# Shaping a minibinder against a bacterial dehydratase

The surface this binder covers on its target, a bacterial dehydratase, is made mostly of loops and short helical stretches, where hydrophobic side chains lie among exposed backbone groups. The 69-residue minibinder starts out lying across it with its second and third helices and the loops beside them.

Target sequence: MRFGRYYEEFDLGAVYRHAPGKTVTEHDNHQFCQLTMNHHPLHLDASYAVRTTQFRRDVVVGSYVYALLLGMSVPDVSGKAVANLEVQPLRHLAPVFHGDTVHGESTVLDKTESRRRKDHGAVTVETRGYNQDGTLVCVYGRRIIVPRRTLTGRPATEPCGAAGAA

Starting binder: GIDLSKLSDEELIELAKKFQKEEGLEEQVDPESNAKFAVKYAKKNASSMEEKVELLKKNAEDMKLIINN

Co-folded model of the target and the binder:
């Protein structure tokens, strides 16, 4: 099973579609808001949401959607990353509601060799989230440092993550 | 002055972008993507063109609230 990519395994312009999608529940959103201390009634109080927005229901907090997409991307993108140099601005494109299913994909925008470490490279990806209707709900970018396969001395077939299982 | 009874989908998208700009959202949302969402929502939830335009304006206000909280 793939768990992140070495530098050489990223192809410029490639789109990695993350599986599985996630149906976001009221419990997920409320638990996340409690854990992160965002108690704004927009996310927790359906009566407030009915009074204040045209959507007439509470809205999933944007930071949850970001965290979900990041987690979904780990096996395809960042599972081998040793550093996270930059998280680019998060953009919200449409609301997410309880019961919506979010799917994610990431696009490789740039690859550069690391100036500090020749056994690593930098990769920039943009991650996009879509709901069940194909509506774009969230976009953000990351610049990550990943090892190079050929310069780390590792065999091309080395199992990822197996050492941590025991 | 605009004849609201005759707005095309493209004109509705541009109007939605105008409302987003009036709310100061240009840096926080992708104007094209949110405008398309707003027009789709308005067409599903309103029967008159006047109602649709009202929902486009409300979308910008709602997105401002959502983004900031």
């Amino acid at each position: 099973m793939r768990f992140g990519r070495y530098y050489e395994e990223f192809d410029l312009g490639a789109v990695y579609r993350h599986a599985p999608g996630k149906t976001v529940t009221e419990h997920d959103n409320h638990q996340f808001c409690q854990l992160t201390m965002n108690h704004h009634p927009l996310h927790l109080d359906a009566s407030y949401a009915v009074r204040t927005t045209q959507f007439r229901r509470d809205v999933v907090v944007g930071s949850y959607v970001y965290a979900l997409l990041l987690g979904m991307s780990v096996p395809d993108v960042s599972g081998k990353a040793v550093a996270n140099l930059e998280v680019q601005p998060l953009r919200h494109l449409a609301p997410v509601f309880h019961g919506d299913t979010v799917h994610g994909e990431s696009t490789v925008l740039d690859k550069t060799e690391s100036r500090r470490r020749k056994d690593h490279g930098a990769v920039t990806v943009e991650t996009r989230g879509y709901n069940q209707d194909g509506t774009l709900v969230c976009v953000y970018g990351r610049r990550i440092i990943v090892p190079r396969r050929t310069l780390t001395g590792r065999p091309a077939t080395e199992p990822c993550g197996a050492a941590g299982a025991a | 002055g605009i004849d609201l009874s005759k707005l095309s989908d493209e004109e509705l998208i541009e109007l939605a972008k105008k409302f987003q700009k009036e709310e100061g959202l240009e840096e926080q949302v992708d104007p094209e993507s949110n405008a398309k969402f707003a027009v789709k929502y308005a067409k599903k939830n309103a029967s008159s063109m006047e109602e649709k335009v009202e929902l486009l304006k409300k979308n910008a206000e709602d997105m401002k609230l959502i983004i900031n909280n």

All structures and changes in binding described here are computed, and none comes from a laboratory measurement. Each design is made from, and compared with, the best one so far, called the parent. Mutations are always in the binder.

## Around the target's Thr52–Phe55 stretch

Q: What does Lys58Asp do in the binder's third helix?

A: It is predicted to be tolerated, with no gain to displace the parent. Lys58 hydrogen-bonds to the backbone of target Thr52 and lies against Thr53 and Gln54. The shorter aspartate keeps only the Gln54 contact, so the lysine's hydrogen bond appears dispensable.

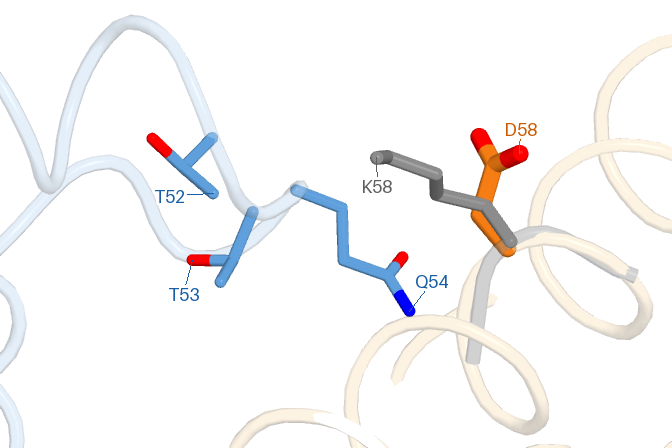
Lys58Asp beside target Thr52, Thr53 and Gln54, with the old side chain gray, the new one orange and target residues blue. In every panel, a dashed line is a polar contact in that particular model; the discussion ignores those that don't recur across predictions.

Q: How does Gln28Glu + Tyr41His + Leu55Phe compare?

A: Predicted binding is about the same, and the parent stays. Binder residue 28 only grazes target Arg91 and His92 in either form. His41 gives up the tyrosine's hydrogen bond to the target's Gln54 backbone and most of its contact with target Phe55. The binder's new phenylalanine keeps a backbone hydrogen bond to Gln54 and also leans on it, which may offset the loss.

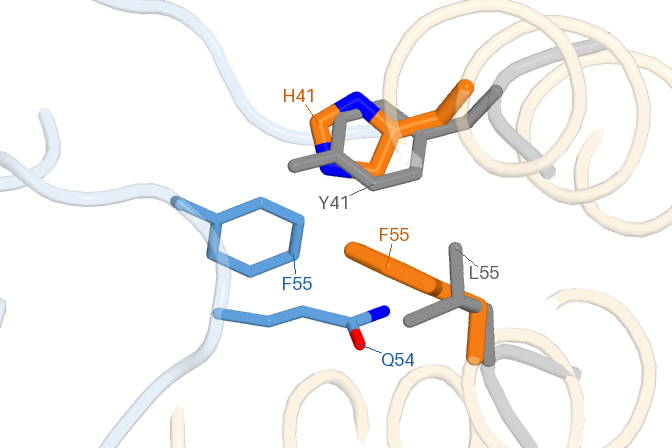
Tyr41His and Leu55Phe near target Gln54 and Phe55.

Q: What follows from Lys58Pro + Ile67Val?

A: The pair is expected to hurt. The parent's Lys58 touches target Thr52 to Gln54 and its Ile67 rests on His92, but the variant has no reliable placement. Since aspartate is accepted at 58, proline's disruption of the helix is a likelier cause than losing lysine, though Val67 may contribute.

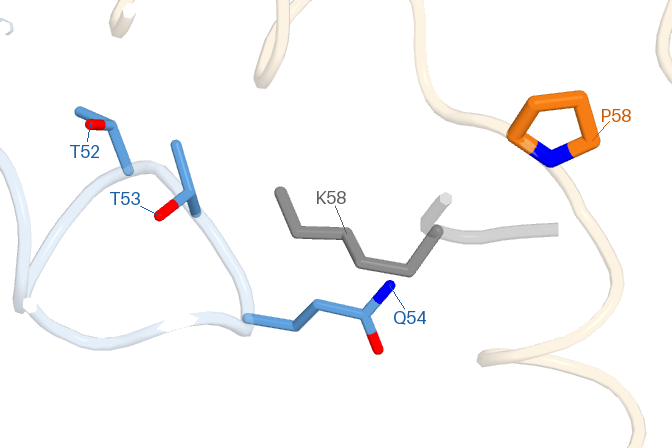
Lys58Pro, laid onto the parent's pose, with target Thr52, Thr53 and Gln54.

Q: And Tyr41Asn + Lys58Trp + Ile66Thr?

A: This is a far poorer predicted binder, and its pose is uncertain. It removes the side chains that meet the target's Thr52–Phe55 stretch from positions 41 and 58. It also puts a small polar residue where Ile66 touches target Leu42, Phe55 and Val59. That swap plausibly costs hydrophobic contact, but the mutations cannot be judged separately.

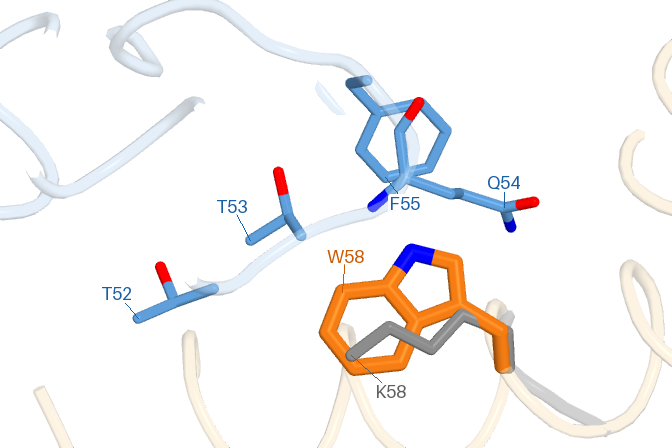
Lys58Trp, laid onto the parent's pose, with target Thr52 to Phe55.

Q: What happens with Asp62Ile?

A: No real change in binding is predicted, so the parent is kept. Binder Asp62 sits against target Thr53 and Phe55 and hydrogen-bonds to the Gln54 backbone. Isoleucine loses that bond, keeps both neighbors and adds Thr52, apparently an even trade of polar for nonpolar contact.

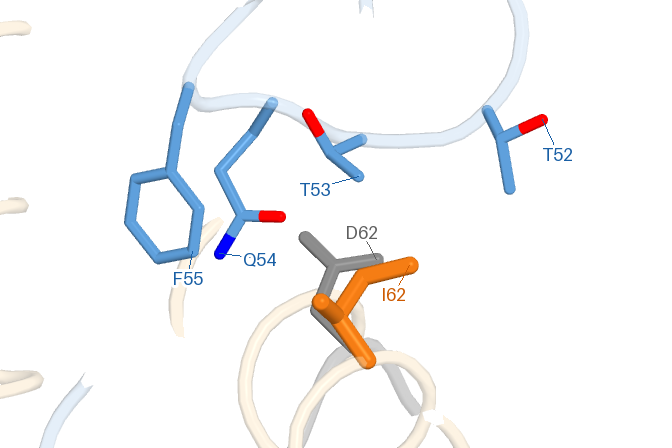
Asp62Ile with target Thr52 to Phe55.

Q: How about Asp62Thr?

A: It too is predicted to be tolerated without improving on the parent. Threonine holds on to target Thr53 and Phe55, and hydrogen-bonds to Gln54. The position does not seem to need a negative charge.

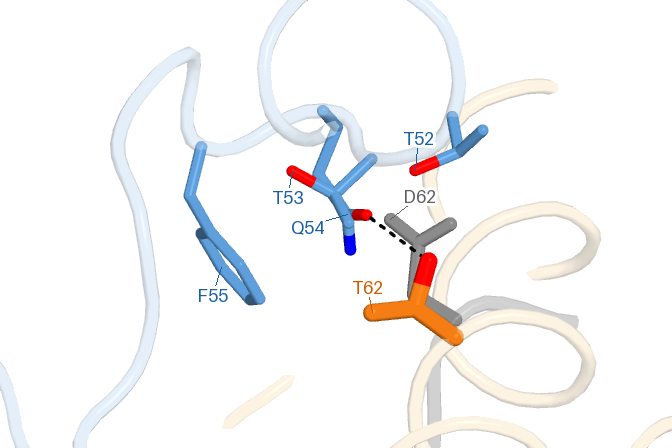
Asp62Thr with target Thr52 to Phe55.

Q: What is the effect of Asn34Ser + Asp62Glu?

A: It is predicted to impair binding. The parent's Asn34 and Asp62 hydrogen-bond to the backbone of target Leu93 and Gln54 respectively, while the variant cannot be placed with confidence. Serine may be too short to reach, or glutamate too long to fit.

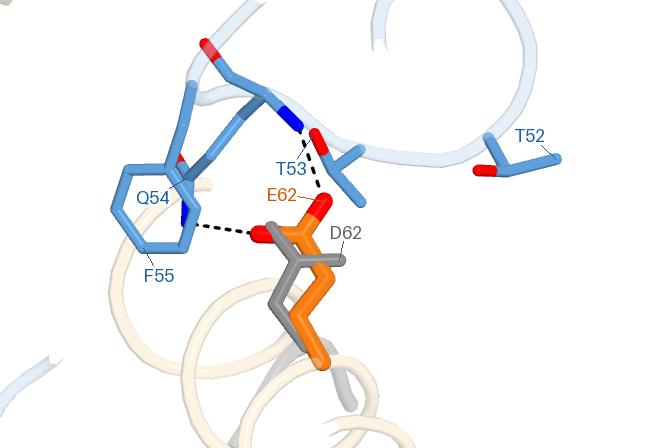
Asp62Glu with target Thr52 to Phe55.

## Around the target's Arg91–Pro95 loop

Q: What does Val29Arg do in the loop before the binder's second helix?

A: It is a predicted gain, and this design becomes the parent. Val29 hardly reaches target His92, whereas arginine extends to the neighboring strands, forming a salt bridge with Glu126 and resting on Val139. Binder Asp30 now pairs with target Arg128 and touches Leu136. A long, positive side chain seems to bring an acidic site within reach.

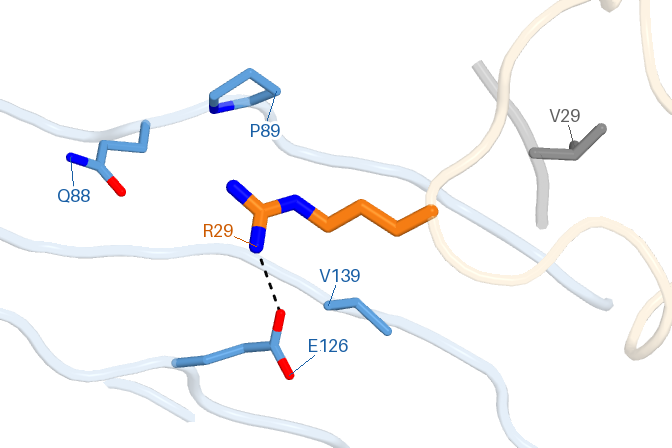
Val29Arg, with the old binder laid onto the new pose, near target Gln88, Pro89, Glu126 and Val139.

Q: How does Phe37Leu fare?

A: A loss is predicted. Binder Phe37 lies among target Phe55, Ala94, Pro95 and Thr135, and with leucine no dependable pose emerges. Leucine is also hydrophobic, so this patch probably wants the size and flat face of a ring.

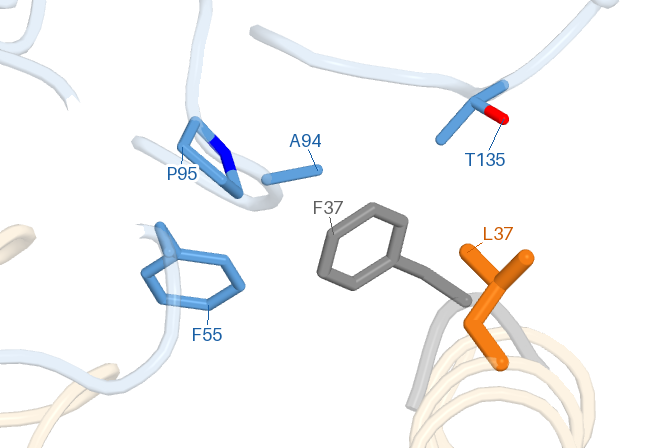
Phe37Leu with target Phe55, Ala94, Pro95 and Thr135.

Q: What about Arg29Pro + Phe37Val?

A: Together they are predicted to be damaging. Pro29 touches target Leu136 but gives up the Glu126 salt bridge, and Val37 only brushes Thr135. The binder shifts, and its Asp30 parts from target Arg128. A new salt bridge from binder Glu26 to target Arg91 apparently cannot compensate.

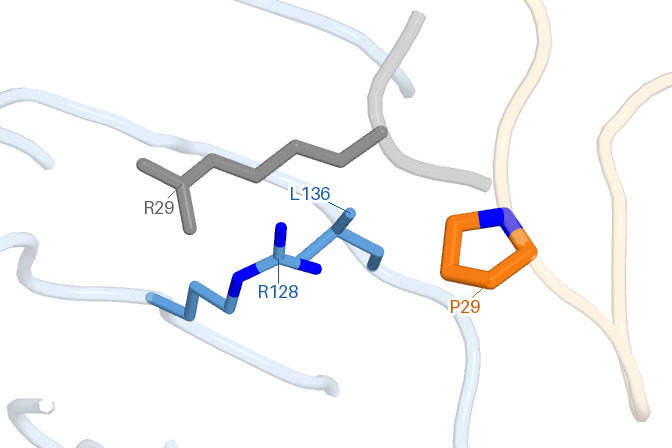
Arg29Pro, with the old binder laid onto the new pose, near target Arg128 and Leu136.

Q: What comes of Asp30Tyr + Phe37Trp?

A: The result is a better predicted binder and the next parent. Tyr30 trades the Arg128 salt bridge for a hydrogen bond to target Glu126, and spreads over Leu93, Leu136 and Val139. Trp37 meets the same residues as the phenylalanine, with a larger ring. Both plausibly bury more nonpolar surface, but neither is tested alone.

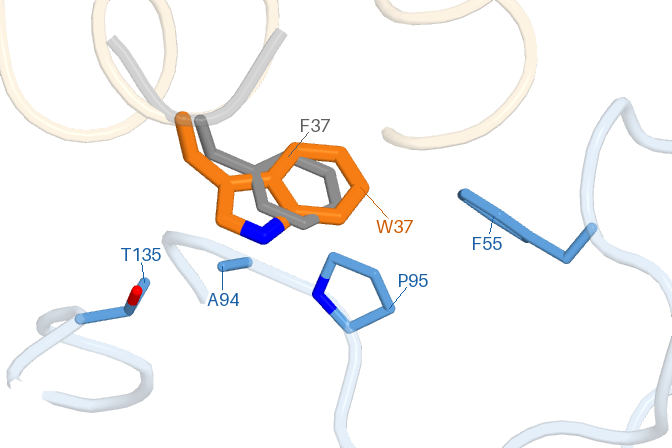
Phe37Trp with target Phe55, Ala94, Pro95 and Thr135.

Q: How does Glu27Met + Tyr41Met turn out?

A: It is expected to hurt badly. The parent's Glu27 forms a salt bridge with target Arg91 and touches Leu93, and methionine retains only Leu93. Met41 loses the tyrosine's hold on target Gln54 and Phe55. An earlier design tolerates His41, which points toward the lost salt bridge, although that comparison involves a different parent and other mutations.

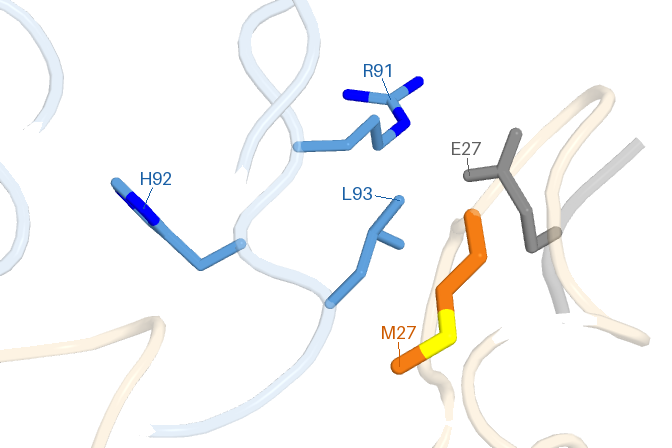
Glu27Met with target Arg91, His92 and Leu93.

## The pocket by the target's Leu42, and the interface rim

Q: What does Leu55Met + Ile66Phe change?

A: It is predicted to improve binding and is carried forward. Binder Met55 meets target Gln54 just as leucine does. Ile66 touches target Phe55, Val59 and Pro95, while Phe66 reaches into a pocket lined by Leu42, His43, Val59, Gly62, His92 and Pro95. Fuller occupation of this pocket is the likely reason, though it is not isolated.

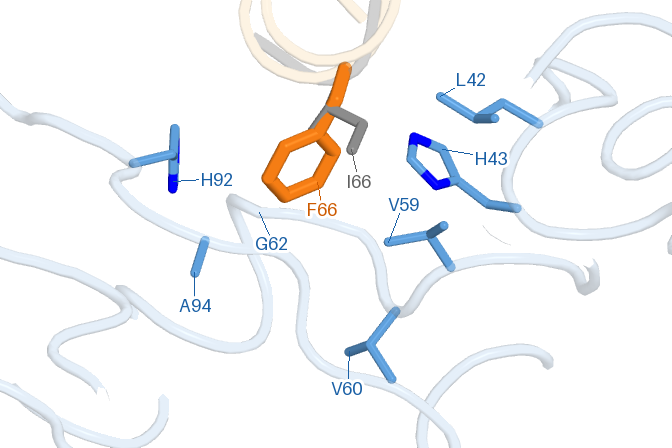
Ile66Phe among target Leu42, His43, Val59, Gly62 and His92.

Q: What does Tyr41Arg do alone?

A: Its predicted effect is neutral, leaving the parent in place. By now Tyr41 offers just its hydrogen bond to the target's Gln54 backbone, and arginine preserves it. The new charge lies near target Arg56, perhaps canceling any benefit from an added contact between binder Phe66 and target Phe55.

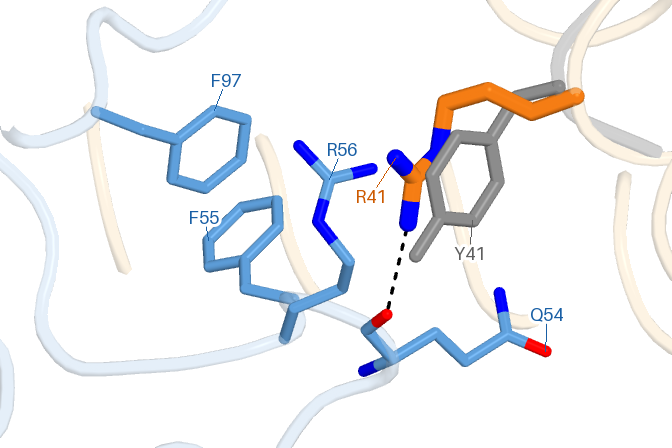
Tyr41Arg with target Gln54, Phe55, Arg56 and Phe97.

Q: Where does Glu27Tyr + Leu65Asn lead?

A: To a predicted loss. Tyr27 lies against target Arg91 and Leu93 and hydrogen-bonds to the His92 backbone, but cannot form glutamate's salt bridge. Polar Asn65 scarcely meets target Leu42, on which the leucine rests. Either loss could be responsible.

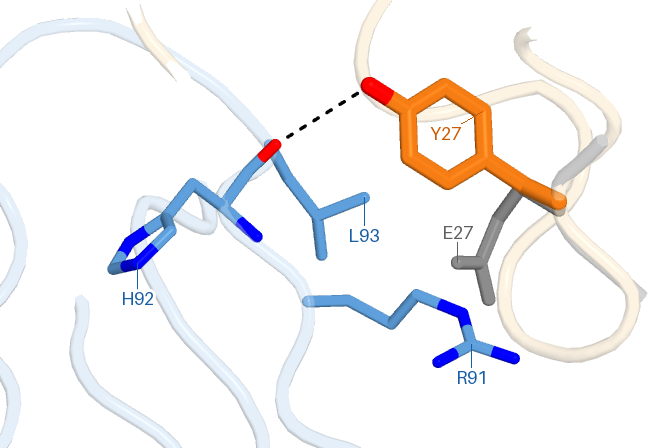
Glu27Tyr with target Arg91, His92 and Leu93.

Q: And Tyr41Arg + Met49Glu + Asn69Ser?

A: This combination is predicted to be advantageous and becomes the parent. Arg41 keeps the bond to the target's Gln54 backbone, and binder residue 49 makes no lasting target contact in either form. Asn69 bonds through its backbone to target Asn38 and His43 and touches His40. Ser69 keeps Asn38 and His40, and now both nestles against His43 and hydrogen-bonds to it. Since Tyr41Arg alone is neutral, the smaller serine's fit may matter, but an indirect effect of Glu49 cannot be excluded.

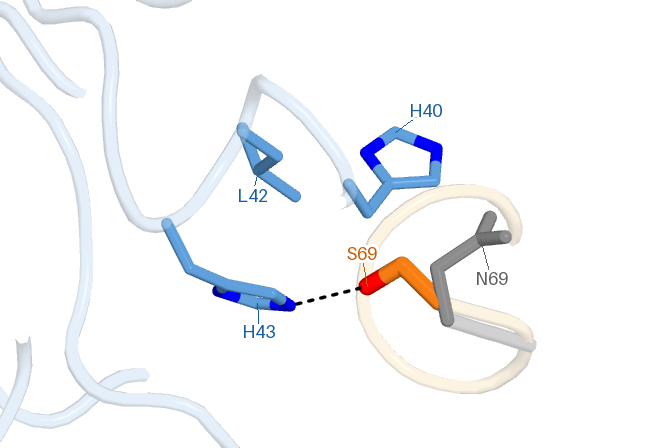
Asn69Ser with target His40, Leu42 and His43.

Q: What is the result of Glu27Ile + Phe66Asp?

A: It is predicted to be severely damaging, and no trustworthy pose is found. Isoleucine cannot replace Glu27's salt bridge to target Arg91, and aspartate puts a charge where Phe66 fills the largely nonpolar Leu42 pocket. Both are plausible causes.

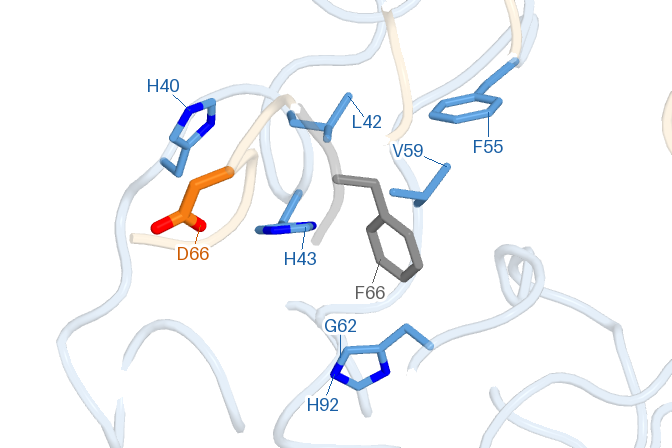
Phe66Asp, laid onto the parent's pose, with target Leu42, His43, Phe55, Val59 and His92.

Q: How does Phe66Trp compare?

A: It is a poorer predicted binder, so the parent stands. Tryptophan keeps most of the pocket contacts, loses target His43, and adds Ala94 and a hydrogen bond to the Val60 backbone. These contacts do not explain the loss, though the ring may be too large to sit comfortably.

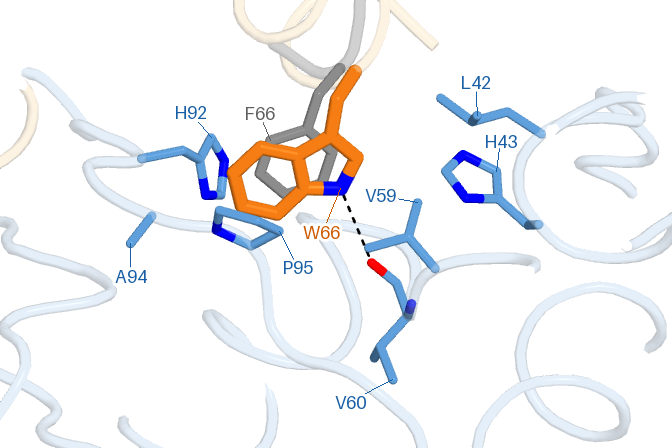
Phe66Trp among target Leu42, His43, Val59, Val60, His92 and Pro95.

## The whole interface

The best design carries Val29Arg + Asp30Tyr + Phe37Trp + Tyr41Arg + Met49Glu + Leu55Met + Ile66Phe + Asn69Ser. It is a far better predicted binder than the start, with a confidently modelled interface.

Final binder: GIDLSKLSDEELIELAKKFQKEEGLEEQRYPESNAKWAVKRAKKNASSEEEKVEMLKKNAEDMKLFINS

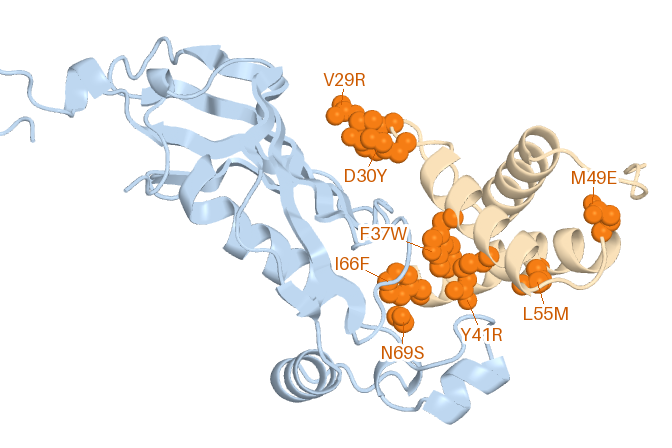
The final complex, with the target pale blue, the binder pale orange and side chains that differ from the start as orange spheres.

The predictions favor aromatic rings on the target's nonpolar patches: tryptophan at binder position 37 over Phe55, Ala94 and Pro95, phenylalanine at 66 in the Leu42 pocket, and tyrosine at 30 across Leu93, Leu136 and Val139. They also favor complementary charges, with binder Arg29 facing target Glu126 and binder Glu27 facing target Arg91, although Glu27 is only ever replaced alongside another mutation.

Around these, the best design keeps Leu65 against target Leu42 and uses Asn34, Arg41 and Ser69 for hydrogen bonds to the target's Leu93 backbone, Gln54 backbone and His43. Binder positions 41, 58 and 62 accept some variety. The predictions argue against smaller aliphatic residues at 37 and tryptophan at 66. Less directly, they discourage polar or charged residues at 65 and 66, proline at 29 or 58, and loss of the acid at 27.